The target is a bacterial DNA-binding prophage protein.

Target sequence: MGLTKDFRQTVQARAARDPAFRRALFQEAVQTLLQGDIDAGRAAIRDYINATLGFEKLSAALGRPQKSLMRMFGPGGNPTAENLLGVIGVLQVKTGVHLEVRAVADAA

Starting minibinder sequence: SDREEVEELERLTREISRNAPDTADRLFAFWARVFIRLFKEHKANGDEELAAEIAKYMRLFRFYFEKILERLAQ

The predicted pose of the binder on its target:
Amino acid sequence: MGLTKDFRQTVQARAARDPAFRRALFQEAVQTLLQGDIDAGRAAIRDYINATLGFEKLSAALGRPQKSLMRMFGPGGNPTAENLLGVIGVLQVKTGVHLEVRAVADAA
Amino acid sequence: SDREEVEELERLTREISRNAPDTADRLFAFWARVFIRLFKEHKANGDEELAAEIAKYMRLFRFYFEKILERLAQ
Repeated sequence: MGLTKDFRQTVQARAARDPAFRRALFQEAVQTLLQGDIDAGRAAIRDYINATLGFEKLSAALGRPQKSLMRMFGPGGNPTAENLLGVIGVLQVKTGVHLEVRAVADAA
Repeated sequence: SDREEVEELERLTREISRNAPDTADRLFAFWARVFIRLFKEHKANGDEELAAEIAKYMRLFRFYFEKILERLAQ
């Protein structure tokens, strides 16, 4: 049970033209990774890339083959921490969304 | 009220994120979290029309999450 094609196209088009939507999408994708759900987090980053600059422009920015980047965020991908975080760094610059980390304590 | 609807969706979303074995279902929960964040932001800014637009998607997410949870309970 996944998202319909129309729904995906609608939300991705919205992310392309709406900075608040783009910020929320990127924040939630990185938070998913930080919470330890690496598979869903990688898929969420794929959705962010598709909704913003796309894999072709990402490939040009990183100097890496487009297929290699698509595998990194596709099913069964297993990127190194260096590669994954390097992509996240480039995405911040290229999409104009800069992330800052805050640590909050759980309630006692 | 929208507050009670958001709280229920948040609960369902956490349950899916925590318990669903299928990555596609947890990805769907990721999208729900994006929409919940946007809804709260629009409400805080007084953008009632934008919040209402987002709320339509939130009802769709709740429908799908209830079906996912029924499947997992079997």

Every structure and binding verdict here is a prediction from a modelled interface, not a measurement.

## Candidate 1

R33K+Y57N+R71V alters the starting design, the first reference. Binder Arg33, on helix 2, forms a salt bridge with target Glu28 and a hydrogen bond to Thr32. On binder helix 3, Tyr57 rests against target Phe7, while Arg71 has no steady contact.

The predicted verdict is strongly destabilizing for binding. Lys33 still touches Glu28 but makes neither polar interaction, and Asn57 loses Phe7. Either loss could contribute.

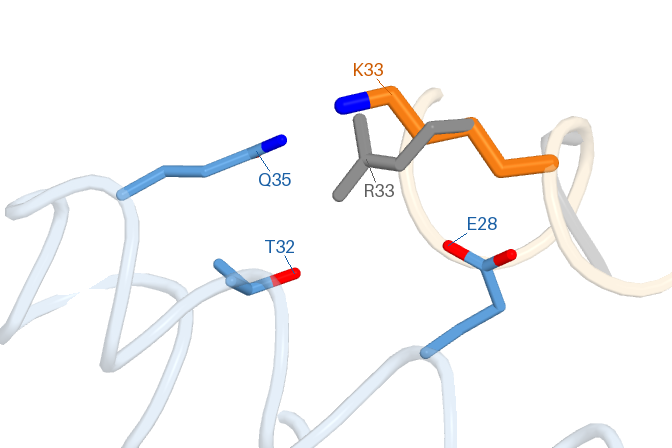
R33K is shown with target Glu28, Thr32 and Gln35, with the old side chain gray, the new one orange and target residues blue. Throughout, dashed lines are the polar contacts of just the one model drawn; the text goes by what most predictions agree on, which may be fewer bonds.

## Candidate 2

F28T+W31Y replaces two aromatic residues on helix 2. Both touch target Leu3, and binder Trp31 also meets target Val11, Phe21 and Leu25 and hydrogen-bonds to Asp47.

This variant is predicted to bind better and becomes the reference. Thr28 retains Leu3, while Tyr31 lies against target Phe7, Val11 and Leu25 and keeps the Asp47 bond. Smaller side chains may seat the helix more comfortably, though neither substitution is tested alone.

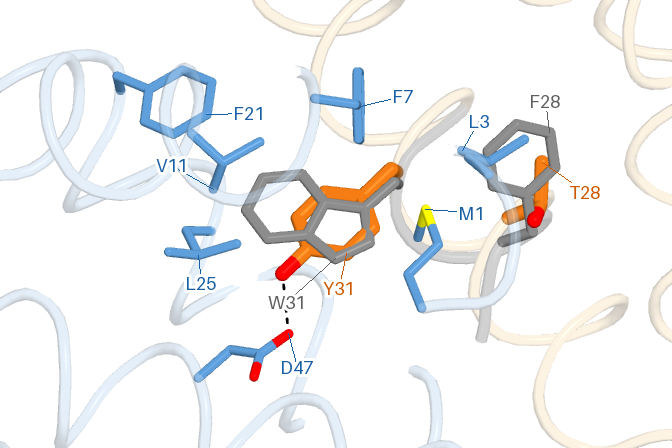
W31Y and F28T are shown with target Leu3, Phe7, Val11, Phe21, Leu25 and Asp47.

## Candidate 3

Y64F removes the hydroxyl from a helix 3 residue that contacts target Leu3.

In the model it looks like neither a better nor a worse binder, so the reference stands. Phe64 touches target Leu3 and Thr4, suggesting that the ring suffices here.

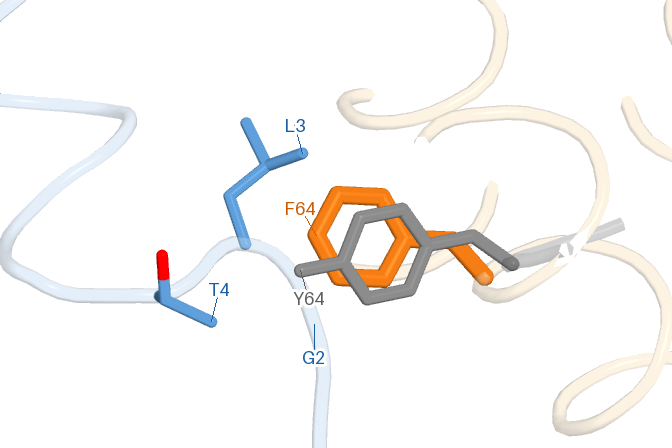
Y64F is shown with target Gly2, Leu3 and Thr4.

## Candidate 4

T28F+V34A enlarges one helix 2 residue and trims another. Binder Thr28 touches target Leu3, and Val34 sits against target Phe21, Ala24, Leu25 and Glu28.

The pair weakens predicted binding and is dropped. Phe28 contacts target Phe7 instead, Ala34 retains only Ala24 and Leu25, and binder Arg37 loses a hydrogen bond to target Gln27. The cost could come from bulk at 28, thinner packing at 34, or their combination.

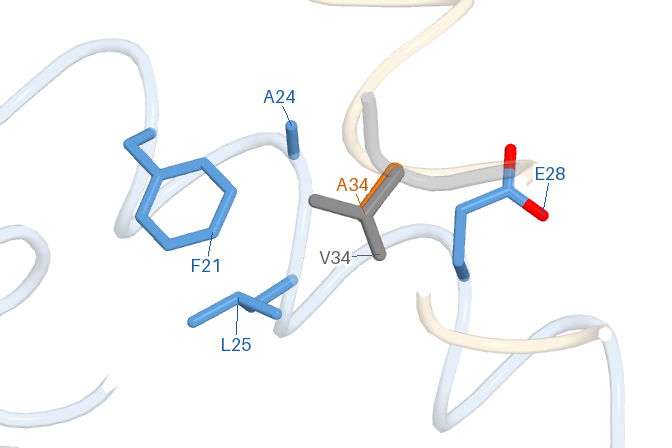
V34A is shown with target Phe21, Ala24, Leu25 and Glu28.

## Candidate 5

L27E+L38F+E53A spans both contact helices. Binder Leu27 covers target Ala43 and Ala44, Leu38 covers target Ala20, Phe21 and Ala24, and Glu53 forms a salt bridge with target Arg14.

The computed effect on binding is strongly destabilizing. Glu27 leaves the alanines to pair with target Arg8, Phe38 shifts toward target Arg14 and Asp18, and Ala53 makes no steady contact. Binder Arg33 also loses its bond to target Thr32. Uncovering the nonpolar alanine patch is one plausible cause among several.

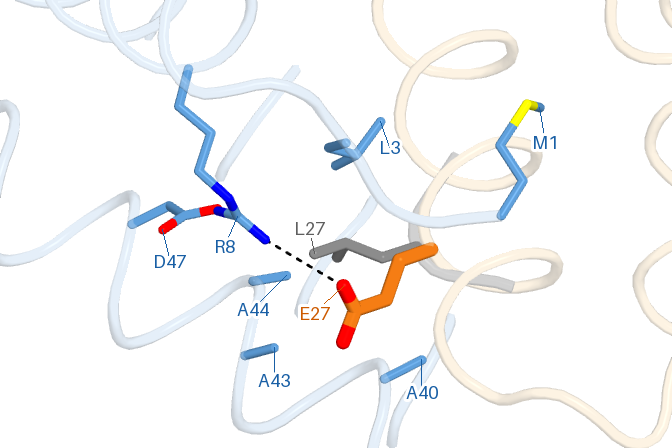
L27E is shown with target Arg8, Ala40, Ala43, Ala44 and Asp47.

## Candidate 6

E53H replaces only the helix 3 glutamate paired with target Arg14.

The variant is expected to bind about as well as the reference and is not kept. His53 only grazes Arg14, so this salt bridge appears to contribute little.

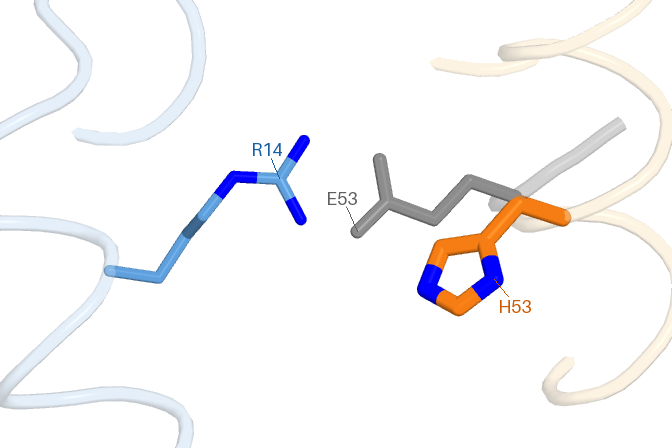
E53H is shown with target Arg14.

## Candidate 7

V34R puts a long, charged side chain where valine meets target Phe21, Ala24, Leu25 and Glu28.

In the model it looks like a far worse binder than the reference. Arg34 pairs with Glu28 but loses Phe21 and Leu25, while binder Arg33 loses its own bridge to Glu28. The new arginine seems to sacrifice hydrophobic packing merely to take its neighbour's partner.

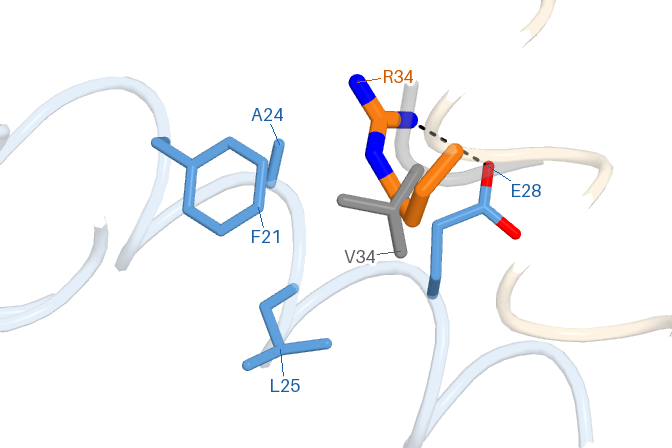
V34R is shown with target Phe21, Ala24, Leu25 and Glu28.

## Candidate 8

Y31R replaces the ring that contacts target Phe7, Val11 and Leu25 and hydrogen-bonds to Asp47.

The substitution greatly weakens predicted binding. Arg31 forms a salt bridge with Asp47 but keeps none of that nonpolar packing. A charge pair apparently cannot compensate for leaving this hydrophobic surface.

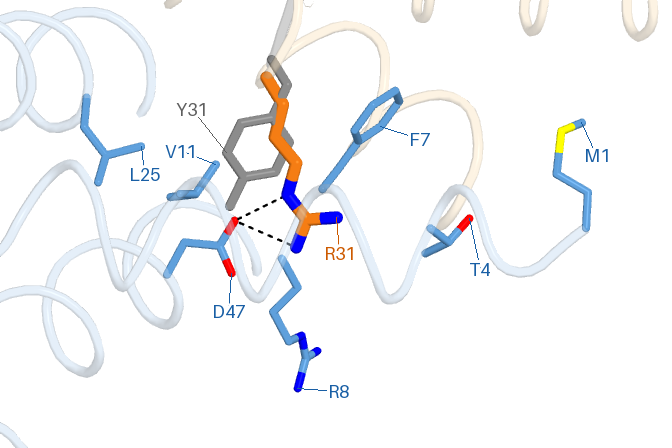
Y31R is shown with target Phe7, Arg8, Val11, Leu25 and Asp47.

## Candidate 9

F30V shrinks a helix 2 residue lying against target Leu25, Glu28, Ala29 and Ala44.

The predicted verdict is stabilizing for binding, and this candidate becomes the reference. Val30 touches target Glu28 and Thr32. Binder Tyr31 gains packing against target Phe21 and Asp47, and binder Phe35 reaches target Val11. Removing the ring probably lets these neighbours settle closer.

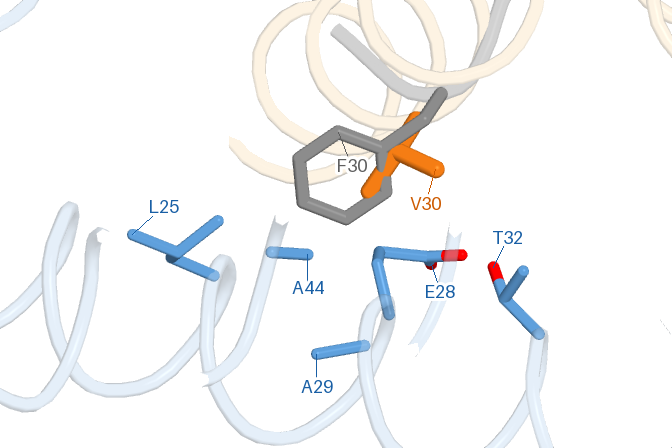
F30V is shown with target Leu25, Glu28, Ala29, Thr32 and Ala44.

## Candidate 10

A24L+V30K+Y31Q falls entirely on helix 2. Binder Ala24 has no steady contact, Val30 meets target Glu28 and Thr32, and Tyr31 engages target Val11, Phe21, Leu25 and Asp47.

This variant is predicted to bind far worse. The model cannot place it reliably on the target, so its contacts are unknown. Losing the ring at 31 and adding a charge beside it may disrupt the hydrophobic centre.

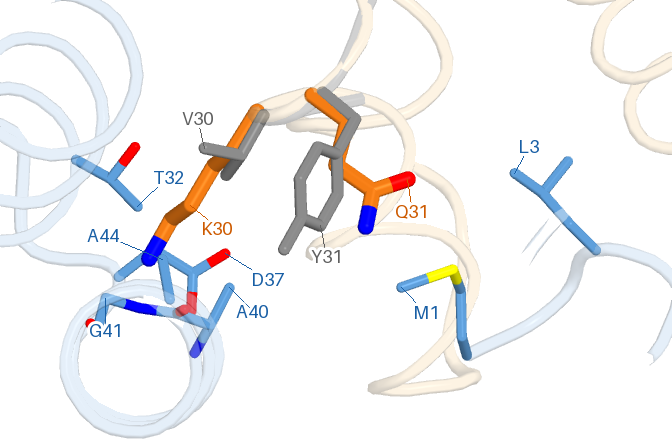
Y31Q and V30K are laid onto the earlier design's pose, with target Leu3, Thr32, Asp37, Ala40 and Ala44.

## Candidate 11

Y31F+L60V removes the binder hydroxyl that bonds to target Asp47 and shortens a helix 3 leucine touching target Phe7.

The modelled variant looks neither better nor worse than the reference, which stays. Phe31 preserves the tyrosine's packing and adds target Met1, and Val60 still reaches Phe7. Unless the substitutions offset each other, the ring at 31 matters more than its hydrogen bond.

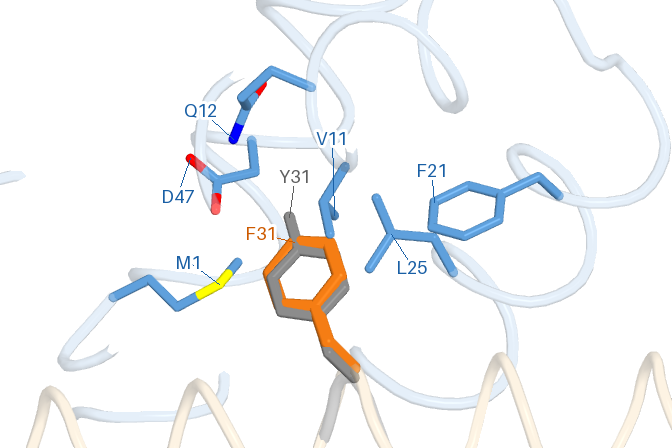
Y31F is shown with target Met1, Val11, Phe21, Leu25 and Asp47.

## Candidate 12

V34A, now alone, trims the side chain facing target Phe21, Ala24, Leu25 and Glu28.

It leaves predicted binding essentially unchanged, and the reference stands. Ala34 keeps all those partners except Glu28, so a methyl group seems sufficient. This points toward T28F as the liability in candidate 4, although that binder still carried Phe30.

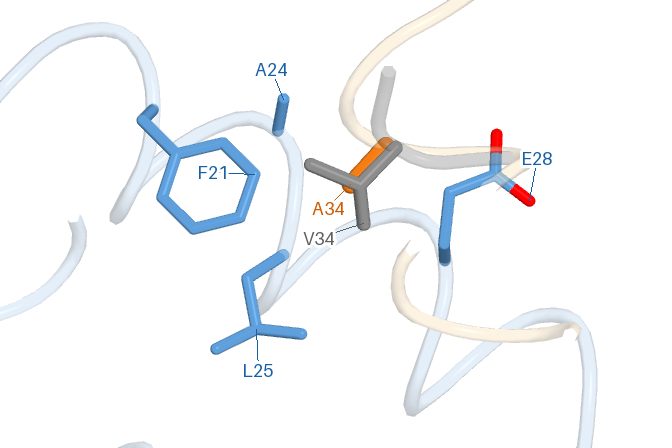
V34A is shown with target Phe21, Ala24, Leu25 and Glu28.

## Candidate 13

T28D+V30I adds a charge where binder Thr28 touches target Leu3 and lengthens the valine beside target Glu28 and Thr32.

The computed effect on binding is neutral, and neither substitution is kept. Asp28 adds a salt bridge to target Arg8, and Ile30 extends to target Ala40 and Ala44. These added contacts do not explain the lack of improvement.

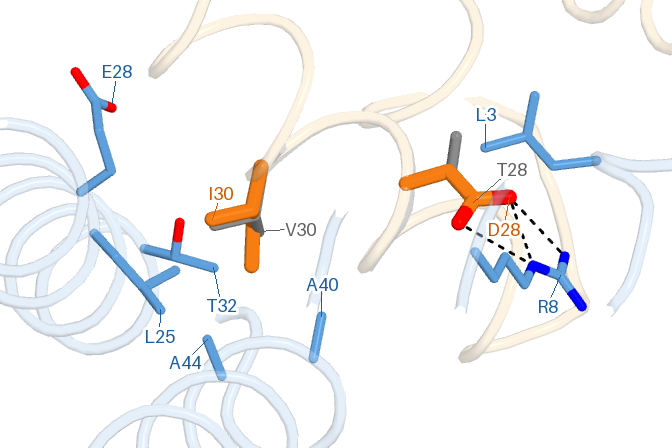
V30I and T28D are shown with target Leu3, Arg8, Glu28, Thr32, Ala40 and Ala44.

## Candidate 14

A24Y+V34A+F61A adds a ring and trims two side chains. Binder Ala24 has no steady partner, Val34 faces target Phe21, Ala24, Leu25 and Glu28, and binder Phe61 on helix 3 touches target Phe7.

The variant is predicted to bind better and becomes the reference. Tyr24 lies against target Arg8 and hydrogen-bonds to Arg46, while Ala34 and Ala61 retain their predecessors' partners. Since V34A alone is neutral, the gain plausibly involves the new tyrosine contacts or reduced bulk at 61, but these cannot be separated.

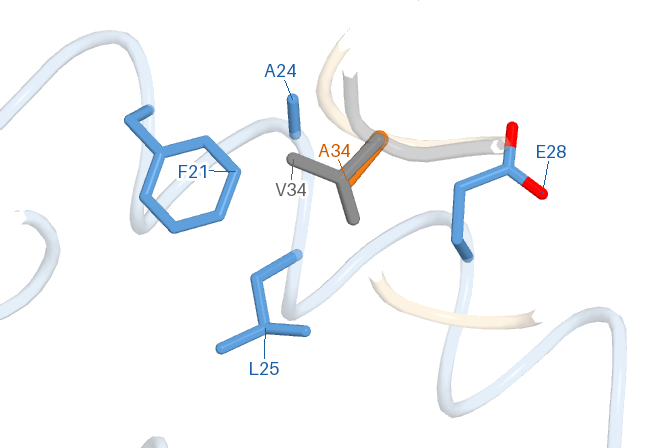
V34A is shown with target Phe21, Ala24, Leu25 and Glu28.

## Candidate 15

Y24N+L38P+R71L alters widely spaced binder positions. Tyr24 engages target Arg8 and Arg46, Leu38 covers target Ala20 and Phe21, and Arg71 now touches target Leu3.

In the model it looks like a much poorer binder than the reference. Asn24 and Leu71 make no steady contact, and binder Arg33 loses its bond to target Thr32. Pro38 keeps the leucine's partners, but proline lacks a backbone amide hydrogen and may distort helix 2. Any of these could contribute.

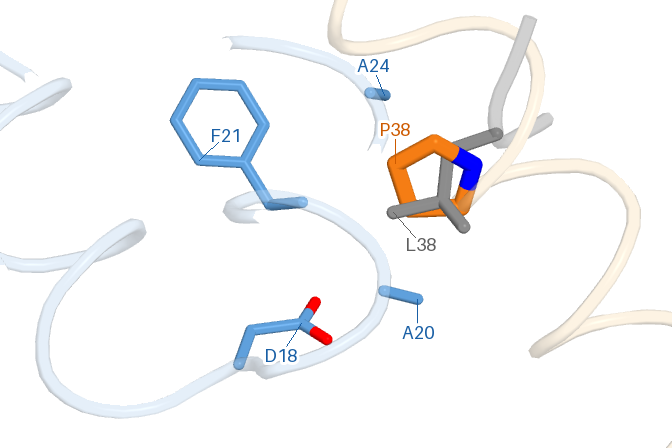
L38P is shown with target Asp18, Ala20, Phe21 and Ala24.

## Candidate 16

A34Y places a large ring where alanine meets target Phe21, Ala24, Leu25 and Glu28.

The substitution sharply weakens predicted binding. Tyr34 adds target Val11 and a hydrogen bond to the Phe21 backbone, but binder Thr28, Leu38 and Ile68 lose target Thr4, Ala20 and Leu3, respectively. As with arginine, bulk here probably disturbs the fit elsewhere.

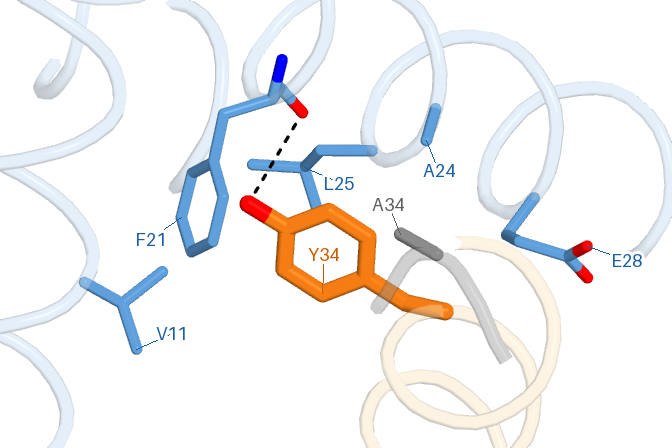
A34Y is shown with target Val11, Phe21, Ala24, Leu25 and Glu28.

## Final design and target preferences

Candidate 14 is the best design, with far better predicted binding than the start. It carries A24Y+F28T+F30V+W31Y+V34A+F61A.

Final sequence: SDREEVEELERLTREISRNAPDTYDRLTAVYARAFIRLFKEHKANGDEELAAEIAKYMRLARFYFEKILERLAQ

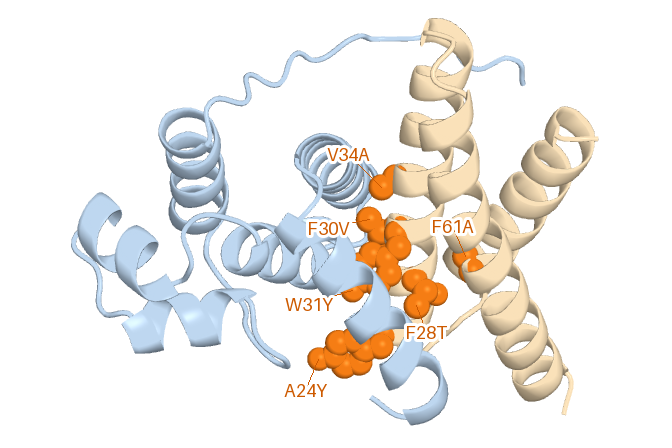
The final complex is shown with the target pale blue, the binder pale orange and side chains that differ from the start as orange spheres.

The predictions favor an interface carried by binder helix 2, with an aromatic ring at 31 against target Val11 and Leu25. Tyrosine and phenylalanine both appear to serve. Its neighbours do best when modest in size: valine or perhaps isoleucine at 30, and alanine or valine at 34.

Support for the surrounding positions comes from combined substitutions and is less certain. It favors a small residue at binder position 28, leucines at 27 and 38 over the target's alanine patches, Arg33 paired with target Glu28 and Thr32, and Tyr24 reaching target Arg8 and Arg46. Binder helix 3 covers target Leu3, Phe7 and Arg14 and seems more tolerant, accepting changes at 53, 60, 61 and 64.

The predictions disfavor bulky rings at binder positions 30 and 34, arginine at 31 or 34, and possibly a charge at 27 or proline within helix 2. Overall, they favor a close hydrophobic fit over additional salt bridges.